Sequence swaps in an antibody Fv against a DUF4031 domain-containing protein from Propionibacteriales

The target is a DUF4031 domain-containing protein from Propionibacteriales, and the sequence used may be only one domain of it. The binder is an antibody Fv, a heavy variable domain paired with a light one. Every structure and every binding effect described here is computed; none has been measured in a laboratory.

Target sequence: MTVYVDDYRTEARVGHLTARWSHLMADSVAELVAFAGRLGLQPAWLQDKPGGVHFDVTDPTRTEAIRLGAVPIRCRSEEWRRVVDEARQQHSGPRRPRRYPVEPG

Starting design: VH: EVKLVESGGGLVQPGGSRKLSCAASGFTVNDHGMAWVRQAPGKGPEWVAFIQRGLDIAYYADTVTGRFTISRENAKNTLYLEMSSLRSEDTAMYYCARQGDEPEIFLTFDYWGQGTSVTVSS VL: DVVMTQTPLSLPVSLGDQASISCRSSQSLLLKGEFNFLHWYLQKPGQSPKLLIYKASSRFSGVPDRFSGSGSGTDFTLKISRVEAEDLGVYFCSQALQLPYTFGGGTKLEIK

The predicted pose of the binder on its target:
């Protein structure tokens, strides 16, 4: 069971919150949802998008995720590409051309 | 054994303030999401506030936003709820609750304290 | 907010009866067609709520197998196959899909 968090760390406004955001992903949706729940993320925040199934995490939540065992991965690395491809395969709808990083929200 | 003990309730006048405490034992407060949930007489529970594990990120019900503050003190293994501008509709039994952190029971409140009563009355 | 509606509000029974409690949500609690974020709690007289069933159908540790949960999406049911005296109290369903976390108004299981 492996959960990953990238280093996208890009400033964006999601709802009323402006923060730096990264992506939490996993080898399966079940693993992702369980891990996000341990972090205190709401299940409704799951992003089921053609660019990949993920949760958006702020810098502080990213740090806590790593402390809990999420594997940090670097954007544009080979490991990151593999993880994003797996996350894209988890999407429920029609597949689209890759467009990771996925927009927060 | 997991145990949560609330204190600090009592009678208070409208507009008044209270600080509730929840002393935890058998686990580390900072390792779990923690919540305050209240229950008015004869009614279902109402979630009030939640604080994220390991972080000071907190969420509040609309009914208390701007008036209540959830916090924890890790050195004392204690959760707090600071309440201000109290109203009669805040009258309830206040429970602290621990969020389950295992994959099977995540996003549940797996342990609750006995509660402390807050009565807002003229 | 997700509104949780329980029926009946009161359920008088004799010991040994089967009991059935319904919970309906104002929106689906099913995530990714797989995960129902619906939990059941029992509050015995003079006590705080205790977790009984999580994720619609899974029994919490120490909960007897006479308790069973079922349903998906917006309609959920809790059944007690043979009511015992220690089962009396108020049952609450709860959704944990999104904040604010919300509870049903309760179903009081009581002796006829």
């Amino acid at each position: 069971m492996t959960v990953y968090v990238d280093d996208y760390r890009t400033e964006a406004r999601v709802g009323h919150l402006t923060a730096r955001w990264s992506h939490l992903m996993a080898d399966s949706v079940a693993e992702l949802v369980a891990f996000a729940g341990r972090l205190g993320l709401q299940p409704a925040w799951l992003q089921d998008k053609p660019g990949g199934v993920h949760f958006d995490v702020t810098d502080p939540t990213r740090t806590e995720a790593i402390r809990l065992g999420a594997v940090p991965i670097r954007c544009r690395s080979e490991e990151w590409r593999r993880v994003v491809d797996e996350a894209r395969q988890q999407h429920s709808g029609p597949r689209r051309p890759r467009r990771y990083p996925v927009e927060p929200g | 054994e997991v145990k949560l003990v609330e204190s600090g309730g009592g009678l208070v006048q409208p507009g008044g303030s209270r600080k509730l405490s929840c002393a935890a034992s058998g686990f580390t407060v900072n390792d779990h999401g923690m919540a305050w949930v209240r229950q008015a007489p004869g009614k279902g529970p109402e979630w009030v506030a939640f604080i994220q594990r390991g972080l000071d990120i907190a969420y509040y019900a609309d009914t208390v936003t701007g008036r209540f503050t959830i916090s924890r003190e890790n050195a004392k293994n204690t959760l707090y709820l600071e309440m201000s501008s109290l109203r009669s509709e805040d009258t309830a039994m206040y429970y602290c609750a621990r969020q389950g952190d295992e994959p099977e029971i995540f996003l549940t409140f797996d342990y609750w304290g006995q509660g402390t009563s807050v009565t807002v009355s003229s | 907010d997700v509104v949780m509606t329980q029926t009946p509000l009161s359920l008088p029974v004799s010991l040994g009866d089967q009991a059935s409690i319904s919970c309906r949500s104002s929106q689906s609690l099913l995530l990714k067609g797989e995960f129902n974020f619906l939990h059941w709690y029992l509050q015995k007289p003079g006590q705080s709520p205790k977790l009984l069933i999580y994720k619609a159908s899974s029994r919490f540790s120490g909960v007897p197998d006479r308790f069973s949960g079922s349903g998906s999406g917006t309609d959920f049911t809790l059944k007690i196959s043979r009511v015992e005296a220690e089962d009396l109290g108020v049952y609450f369903c709860s959704q944990a899909l999104q904040l604010p976390y919300t509870f049903g108004g309760g179903t009081k299981l009581e002796i006829k």

Residues are numbered sequentially along each chain as shown, and the prefixes H: and L: mark the binder's heavy and light chains. Residues without a prefix belong to the target.

In the starting model, both chains meet a surface built from helices and loops. From the second heavy-chain loop, CDR-H2, H:Phe50 rests on Gly40, H:Gln52 hydrogen-bonds to the backbone of Leu39, and H:Leu55 and H:Tyr59 cover Pro60, Thr61 and Trp45. H:Arg53 forms a salt bridge with Glu64 and lies along Leu68, although Arg38 and Arg67, which share its charge, are close by. In CDR-H3, H:Phe106 and H:Leu107 sit against Val33, Ala34, Gly37 and Pro43, while the backbone of H:Asp101 hydrogen-bonds to Arg38. The light chain adds L:Leu31, L:Phe35 and L:Phe37 from CDR-L1 and L:Leu97 and L:Leu99 from CDR-L3, mostly on nonpolar or loop surface. Among them, L:Lys32 pairs with Asp48 and hydrogen-bonds to Ser92 and the backbone of Gln90. Each round below makes one swap in the best design so far, called the reference.

The first round puts alanine in place of H:Ile57, a CDR-H2 residue that only grazes Thr61. The alanine mutant is predicted to bind the target more avidly than the reference, so it becomes the new reference. The smaller side chain makes no lasting contact with the target. Little was there to lose, but the contacts do not explain the predicted gain.

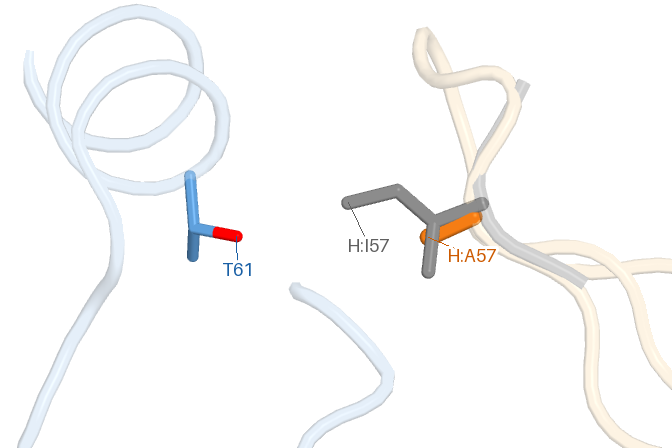
Alanine in place of H:Ile57, with the old side chain in gray, the new one in orange and the target's Thr61 in blue. Throughout, dashed lines are the polar contacts of just the one model drawn; only those that persist from model to model count as bonds in the text.

The next round places serine at L:Lys32 in CDR-L1. The lysine packs against Val29, Leu46 and Asp48, forms a salt bridge with Asp48, and hydrogen-bonds to Ser92 and the backbone of Gln90. The serine mutation is expected to compromise affinity for the target, and the reference keeps its lysine. Serine has only slight contact with Val29, Leu46, Asp48 and Ser92. A likely reason is its size: it is too short to replace the lysine's broad contact.

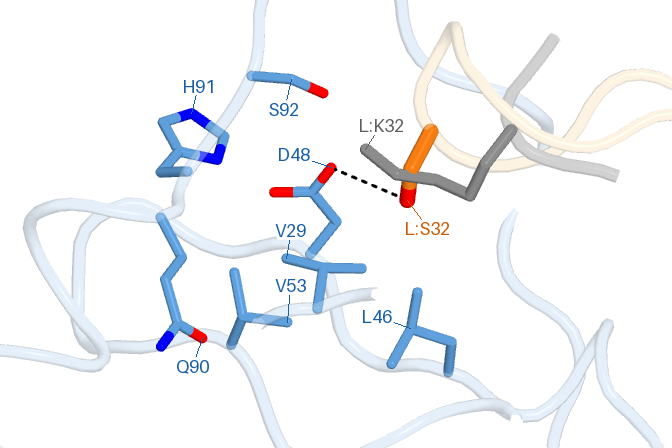
Serine in place of L:Lys32, shown with the target's Val29, Leu46, Asp48, Val53, Gln90, His91 and Ser92.

Attention moves to CDR-H3, with asparagine in place of H:Leu107. In the current reference this leucine has no lasting contact with the target, although it touched Gly37 and Pro43 in the starting model. Binding after the swap is predicted to be stronger, and asparagine is carried forward. The new side chain rests against Pro43, and the backbone of H:Asp101 hydrogen-bonds to Arg38. Asparagine's polarity may suit this edge of the interface better than an exposed leucine, though the model does not show which change matters.

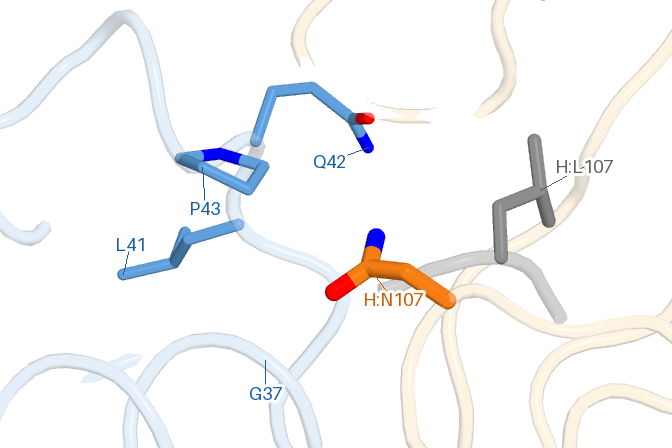
Asparagine in place of H:Leu107, shown with the target's Gly37, Leu41, Gln42 and Pro43.

L:Lys32 is revisited, this time with glutamate, which reverses the charge of a side chain that pairs with Asp48 and hydrogen-bonds near the 90–92 loop. The glutamate mutant should, by prediction, bind the target about as well as the reference, which stays unchanged. Glutamate still packs on Val29, Leu46 and Asp48, but it loses the salt bridge and hydrogen bonds and places a second negative charge near Asp48. L:Phe35 also loses its contact with Val29. Set beside the serine result, this suggests that a side chain long enough to cover the patch may count for more than its charge, although the lack of any clear penalty remains surprising.

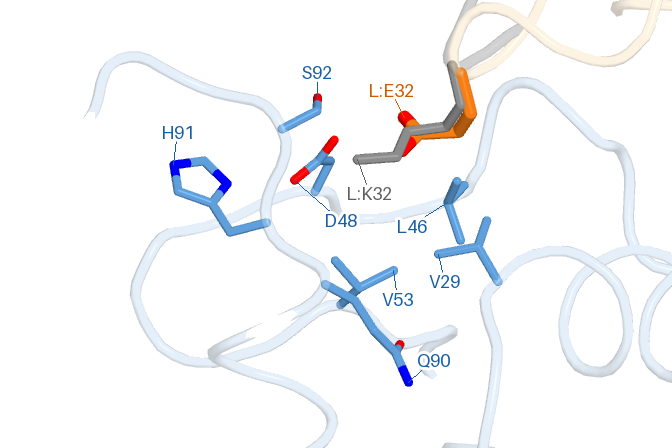
Glutamate in place of L:Lys32, shown with the target's Val29, Leu46, Asp48, Val53, Gln90, His91 and Ser92.

The following round tries aspartate in place of H:Asn107, the residue now resting on Pro43. The aspartate mutation is predicted to compromise affinity for the target, so asparagine stays. Aspartate has no lasting contact of its own. The salt bridge from H:Asp31 to Arg67, the hydrogen bond from the backbone of H:Asp101 to Arg38 and the packing of H:Phe106 on Val33 all disappear, while H:Gln99 gains a hydrogen bond to the backbone of Gly37 and the backbone of L:Leu99 gains one to Gln42. The combined losses are consistent with the predicted drop in affinity, but they cannot be separated.

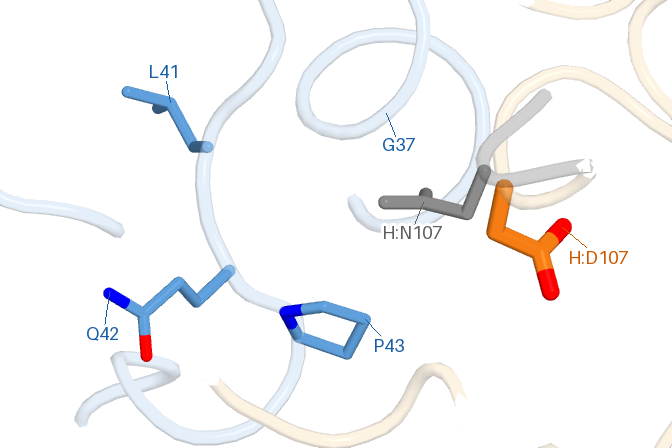
Aspartate in place of H:Asn107, shown with the target's Gly37, Leu41, Gln42 and Pro43.

In CDR-H2, arginine takes the place of H:Gln52, which hydrogen-bonds to the backbone of Leu39 and packs on Gly40. Binding after this swap is predicted to be stronger, and the arginine enters the reference. It keeps both earlier contacts and adds a hydrogen bond to Thr61 and a salt bridge with Glu103. H:Asp31 loses its salt bridge with Arg67, and H:Leu55 lets go of Thr61. The likely benefit is a longer, positively charged side chain that can pair with an acidic target residue.

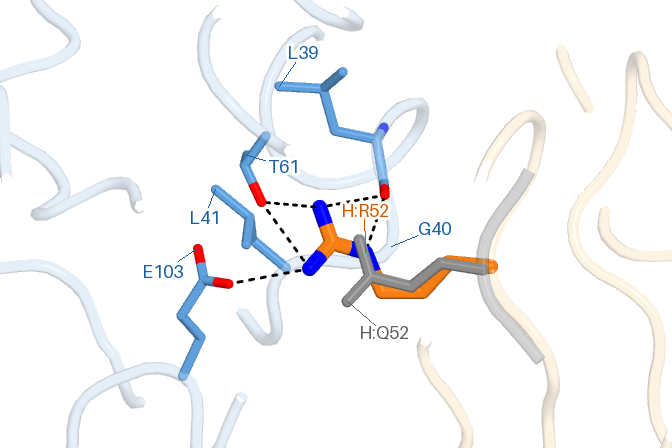
Arginine in place of H:Gln52, shown with the target's Leu39, Gly40, Leu41, Thr61 and Glu103.

A light-chain round puts asparagine in place of L:Ser58 in CDR-L2, where the serine has no lasting contact with the target. The asparagine mutant is predicted to bind the target much as the reference does, and serine remains. The replacement makes no lasting contact either. One small polar residue has replaced another away from the interface, which fits the unchanged prediction.

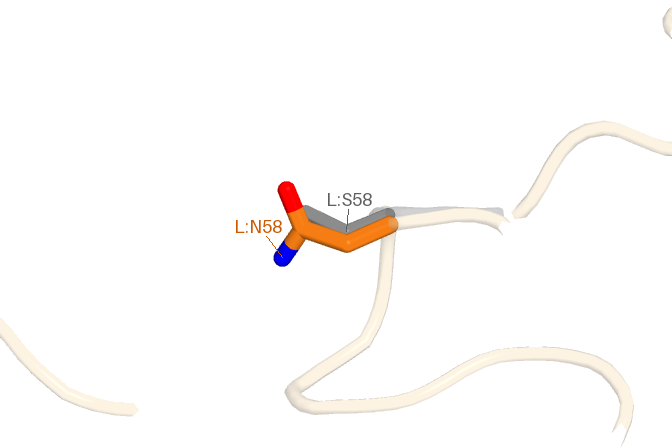
Asparagine in place of L:Ser58, with no target residue close enough to be drawn.

Back in CDR-H3, glycine replaces H:Glu102, which also has no lasting target contact. The glycine mutation is predicted to spare affinity for the target, and the glutamate is kept. Glycine adds no contact, and the hydrogen bond from the backbone of the neighboring H:Asp101 to Arg38 is lost. The glutamate's charge seems to do little for predicted binding here, and losing that hydrogen bond brings no clear predicted cost.

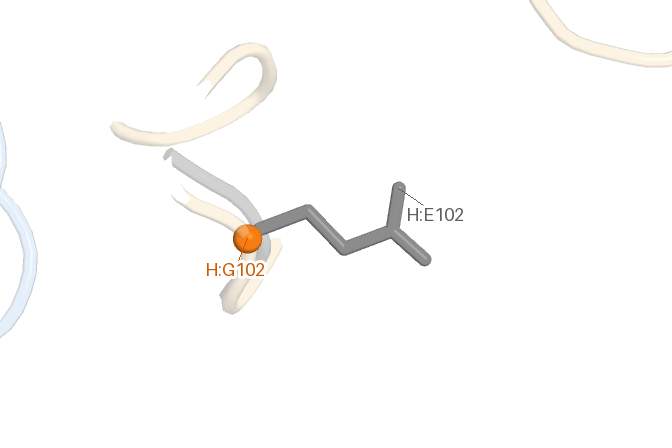
Glycine in place of H:Glu102, with no target residue close enough to be drawn.

Methionine then stands in for H:Gln99, a CDR-H3 residue with only light contact on Gly37 and Arg38. Binding after the swap is predicted to be about the same, and glutamine stays in the reference. Methionine still touches Gly37 lightly but not Arg38, and H:Phe106 no longer packs on Gly37. Trading a polar side chain for a nonpolar one apparently matters little where contact is this slight.

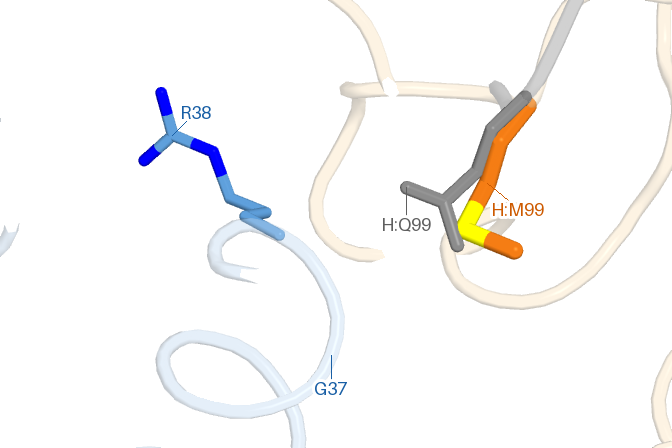
Methionine in place of H:Gln99, shown with the target's Gly37 and Arg38.

Position 52 of the heavy chain comes up again, with asparagine in place of H:Arg52. The arginine holds the backbone of Leu39, packs on Gly40, hydrogen-bonds to Thr61 and forms a salt bridge with Glu103. The asparagine mutant is predicted to bind the target far less avidly than the reference, which keeps its arginine. Only faint contact with Leu39 and Gly40 remains, and H:Tyr59 also loses its packing on Pro104. Asparagine is shorter and uncharged, so it probably cannot replace the arginine's reach or its pairing with Glu103.

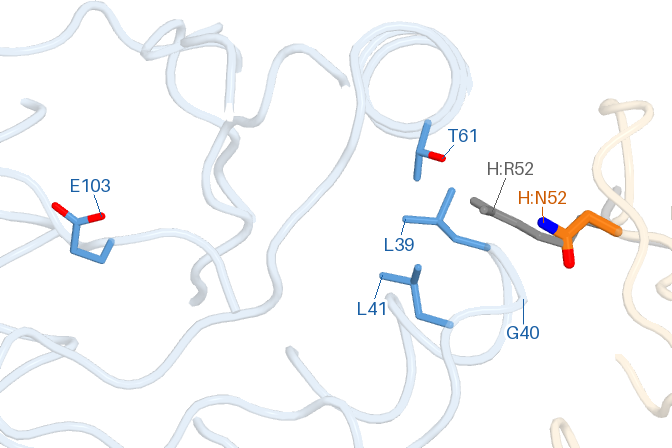
Asparagine in place of H:Arg52, shown with the target's Leu39, Gly40, Leu41, Thr61 and Glu103.

Isoleucine next replaces H:Phe106, the CDR-H3 side chain lying on Val33, Ala34 and Gly37. The isoleucine mutation is predicted to spare affinity for the target, and phenylalanine remains in place. Isoleucine packs on Gly37 and Arg38 instead. H:Arg53 gains packing on Arg38 and H:Gln99 a hydrogen bond to the backbone of Gly37, while the backbone of H:Asp101 loses its hydrogen bond to Arg38. A nonpolar side chain seems adequate here without an aromatic ring.

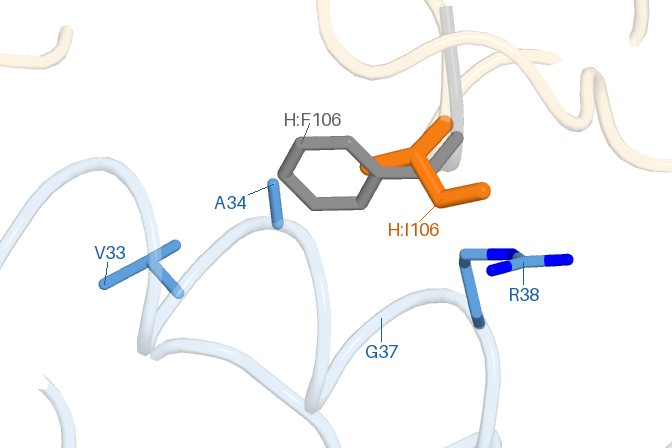
Isoleucine in place of H:Phe106, shown with the target's Val33, Ala34, Gly37 and Arg38.

In CDR-H1, glutamate is placed at H:Asp31, which has no lasting target contact in the current reference. Binding after this swap is predicted to be unchanged, and aspartate is retained. The longer acidic side chain forms a salt bridge with Arg67, but H:Phe106 loses its packing on Gly37. The opposite charges suit each other, yet the added pairing brings no clear predicted gain.

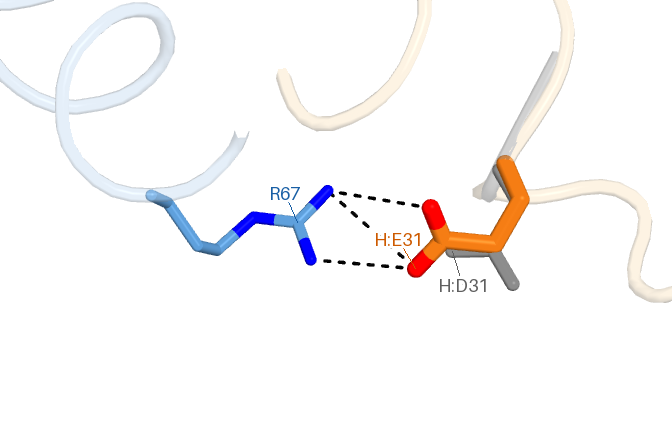
Glutamate in place of H:Asp31, shown with the target's Arg67.

Histidine goes in at H:Gly54 in CDR-H2, where glycine makes only slight contact with Glu64 and Arg67. The histidine mutant is predicted to bind the target as the reference does, so glycine stays. Histidine packs on both residues and hydrogen-bonds to Arg67, while the backbone of H:Asp101 gives up its hydrogen bond to Arg38. A larger polar side chain finds partners here, but they do not translate into a clear predicted benefit.

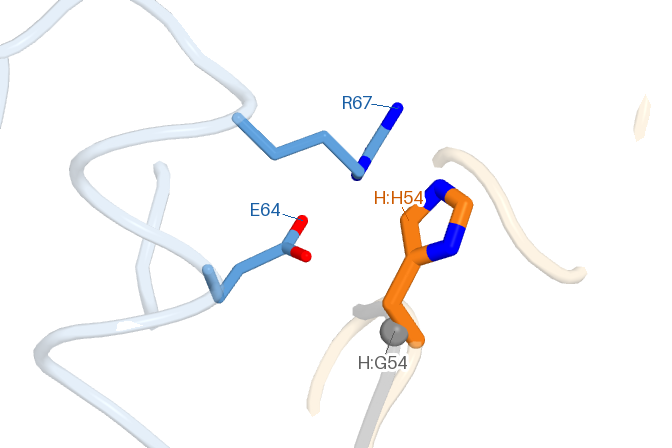
Histidine in place of H:Gly54, shown with the target's Glu64 and Arg67.

Tyrosine is then tried in place of H:Phe50, which rests on Gly40. The tyrosine mutation is expected to spare affinity for the target, and the reference keeps phenylalanine. Tyrosine makes the same contact with Gly40. Both residues are aromatic, and the added hydroxyl appears to bring neither a new contact nor a noticeable predicted cost.

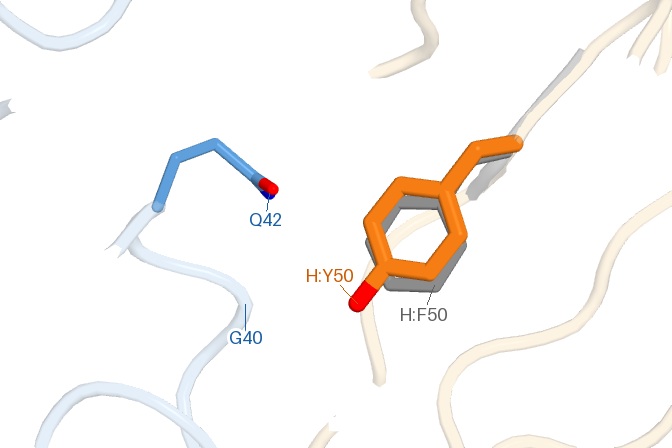
Tyrosine in place of H:Phe50, shown with the target's Gly40 and Gln42.

Aspartate returns in place of H:Asn107, now in a reference that carries H:Arg52; the asparagine again packs on Pro43. Binding after the swap is predicted to be about the same, and asparagine is kept. Aspartate once more has no lasting contact. The backbone of H:Asp101 loses its hydrogen bond to Arg38, and H:Phe106 and L:Leu31 both leave Val33. In exchange, H:Arg53 and H:Phe106 pack on Arg38, and H:Gln99 hydrogen-bonds to the backbone of Gly37. The altered contacts may roughly balance, but they do not settle why the earlier predicted penalty is absent.

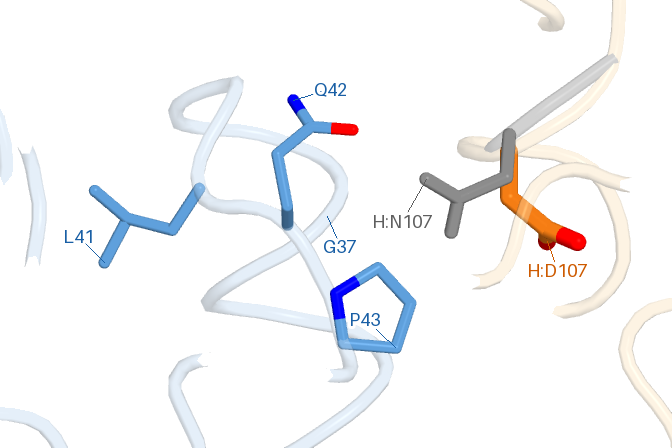
Aspartate in place of H:Asn107, shown with the target's Gly37, Leu41, Gln42 and Pro43.

The best design overall carries three swaps from the start: alanine at H:57, asparagine at H:107 and arginine at H:52. It is predicted to bind far better than the starting design, and its modelled interface is confident.

Final design: VH: EVKLVESGGGLVQPGGSRKLSCAASGFTVNDHGMAWVRQAPGKGPEWVAFIRRGLDAAYYADTVTGRFTISRENAKNTLYLEMSSLRSEDTAMYYCARQGDEPEIFNTFDYWGQGTSVTVSS VL: DVVMTQTPLSLPVSLGDQASISCRSSQSLLLKGEFNFLHWYLQKPGQSPKLLIYKASSRFSGVPDRFSGSGSGTDFTLKISRVEAEDLGVYFCSQALQLPYTFGGGTKLEIK

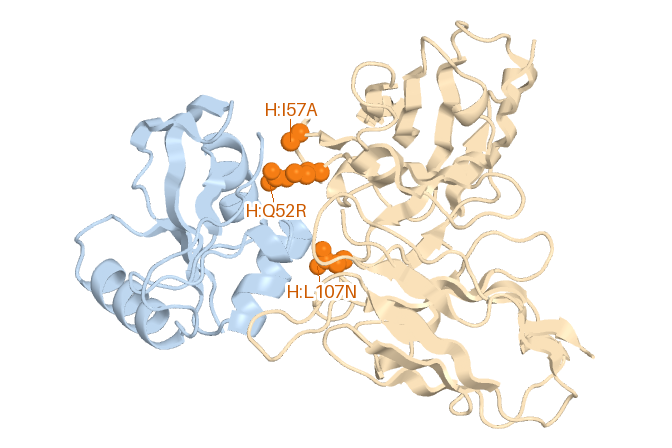
The whole final complex, with the target in pale blue, the binder in pale orange and the side chains that differ from the start as orange spheres.

Taken together, the predictions favor a binder that reaches Glu103 and Thr61 from H:52 while holding the backbone of Leu39. A long, positively charged side chain suits that position: arginine is favored over glutamine, and replacing it with short, neutral asparagine carries the largest predicted loss. At L:32, the side chain should be long enough to cover Val29, Leu46 and Asp48. Lysine and glutamate are predicted to perform alike, whereas serine is too small, so coverage seems more important than the sign of the charge.

The nonpolar patch around Val33, Ala34 and Gly37 accepts either phenylalanine or isoleucine at H:106, and Gly40 accepts either phenylalanine or tyrosine at H:50. L:Leu31, L:Phe35, L:Phe37 and L:Leu97 also cover nonpolar target surface in the final model, but no swap tests them. At H:57, small alanine is favored over isoleucine for reasons the contacts leave open. At H:107, asparagine is favored over leucine, while aspartate looks worse in one background and equivalent in another, so its drawback is uncertain.

The main thing to avoid is shortening a side chain that holds several target residues at once, as at H:52 and L:32. Extra contacts are not a reliable goal in themselves: new partners for Arg67 from H:31 or H:54 bring no clear predicted gain. Positions with little or no target contact, such as L:58, H:99 and H:102, tolerate the swaps tried but offer no evident route to a better predicted affinity.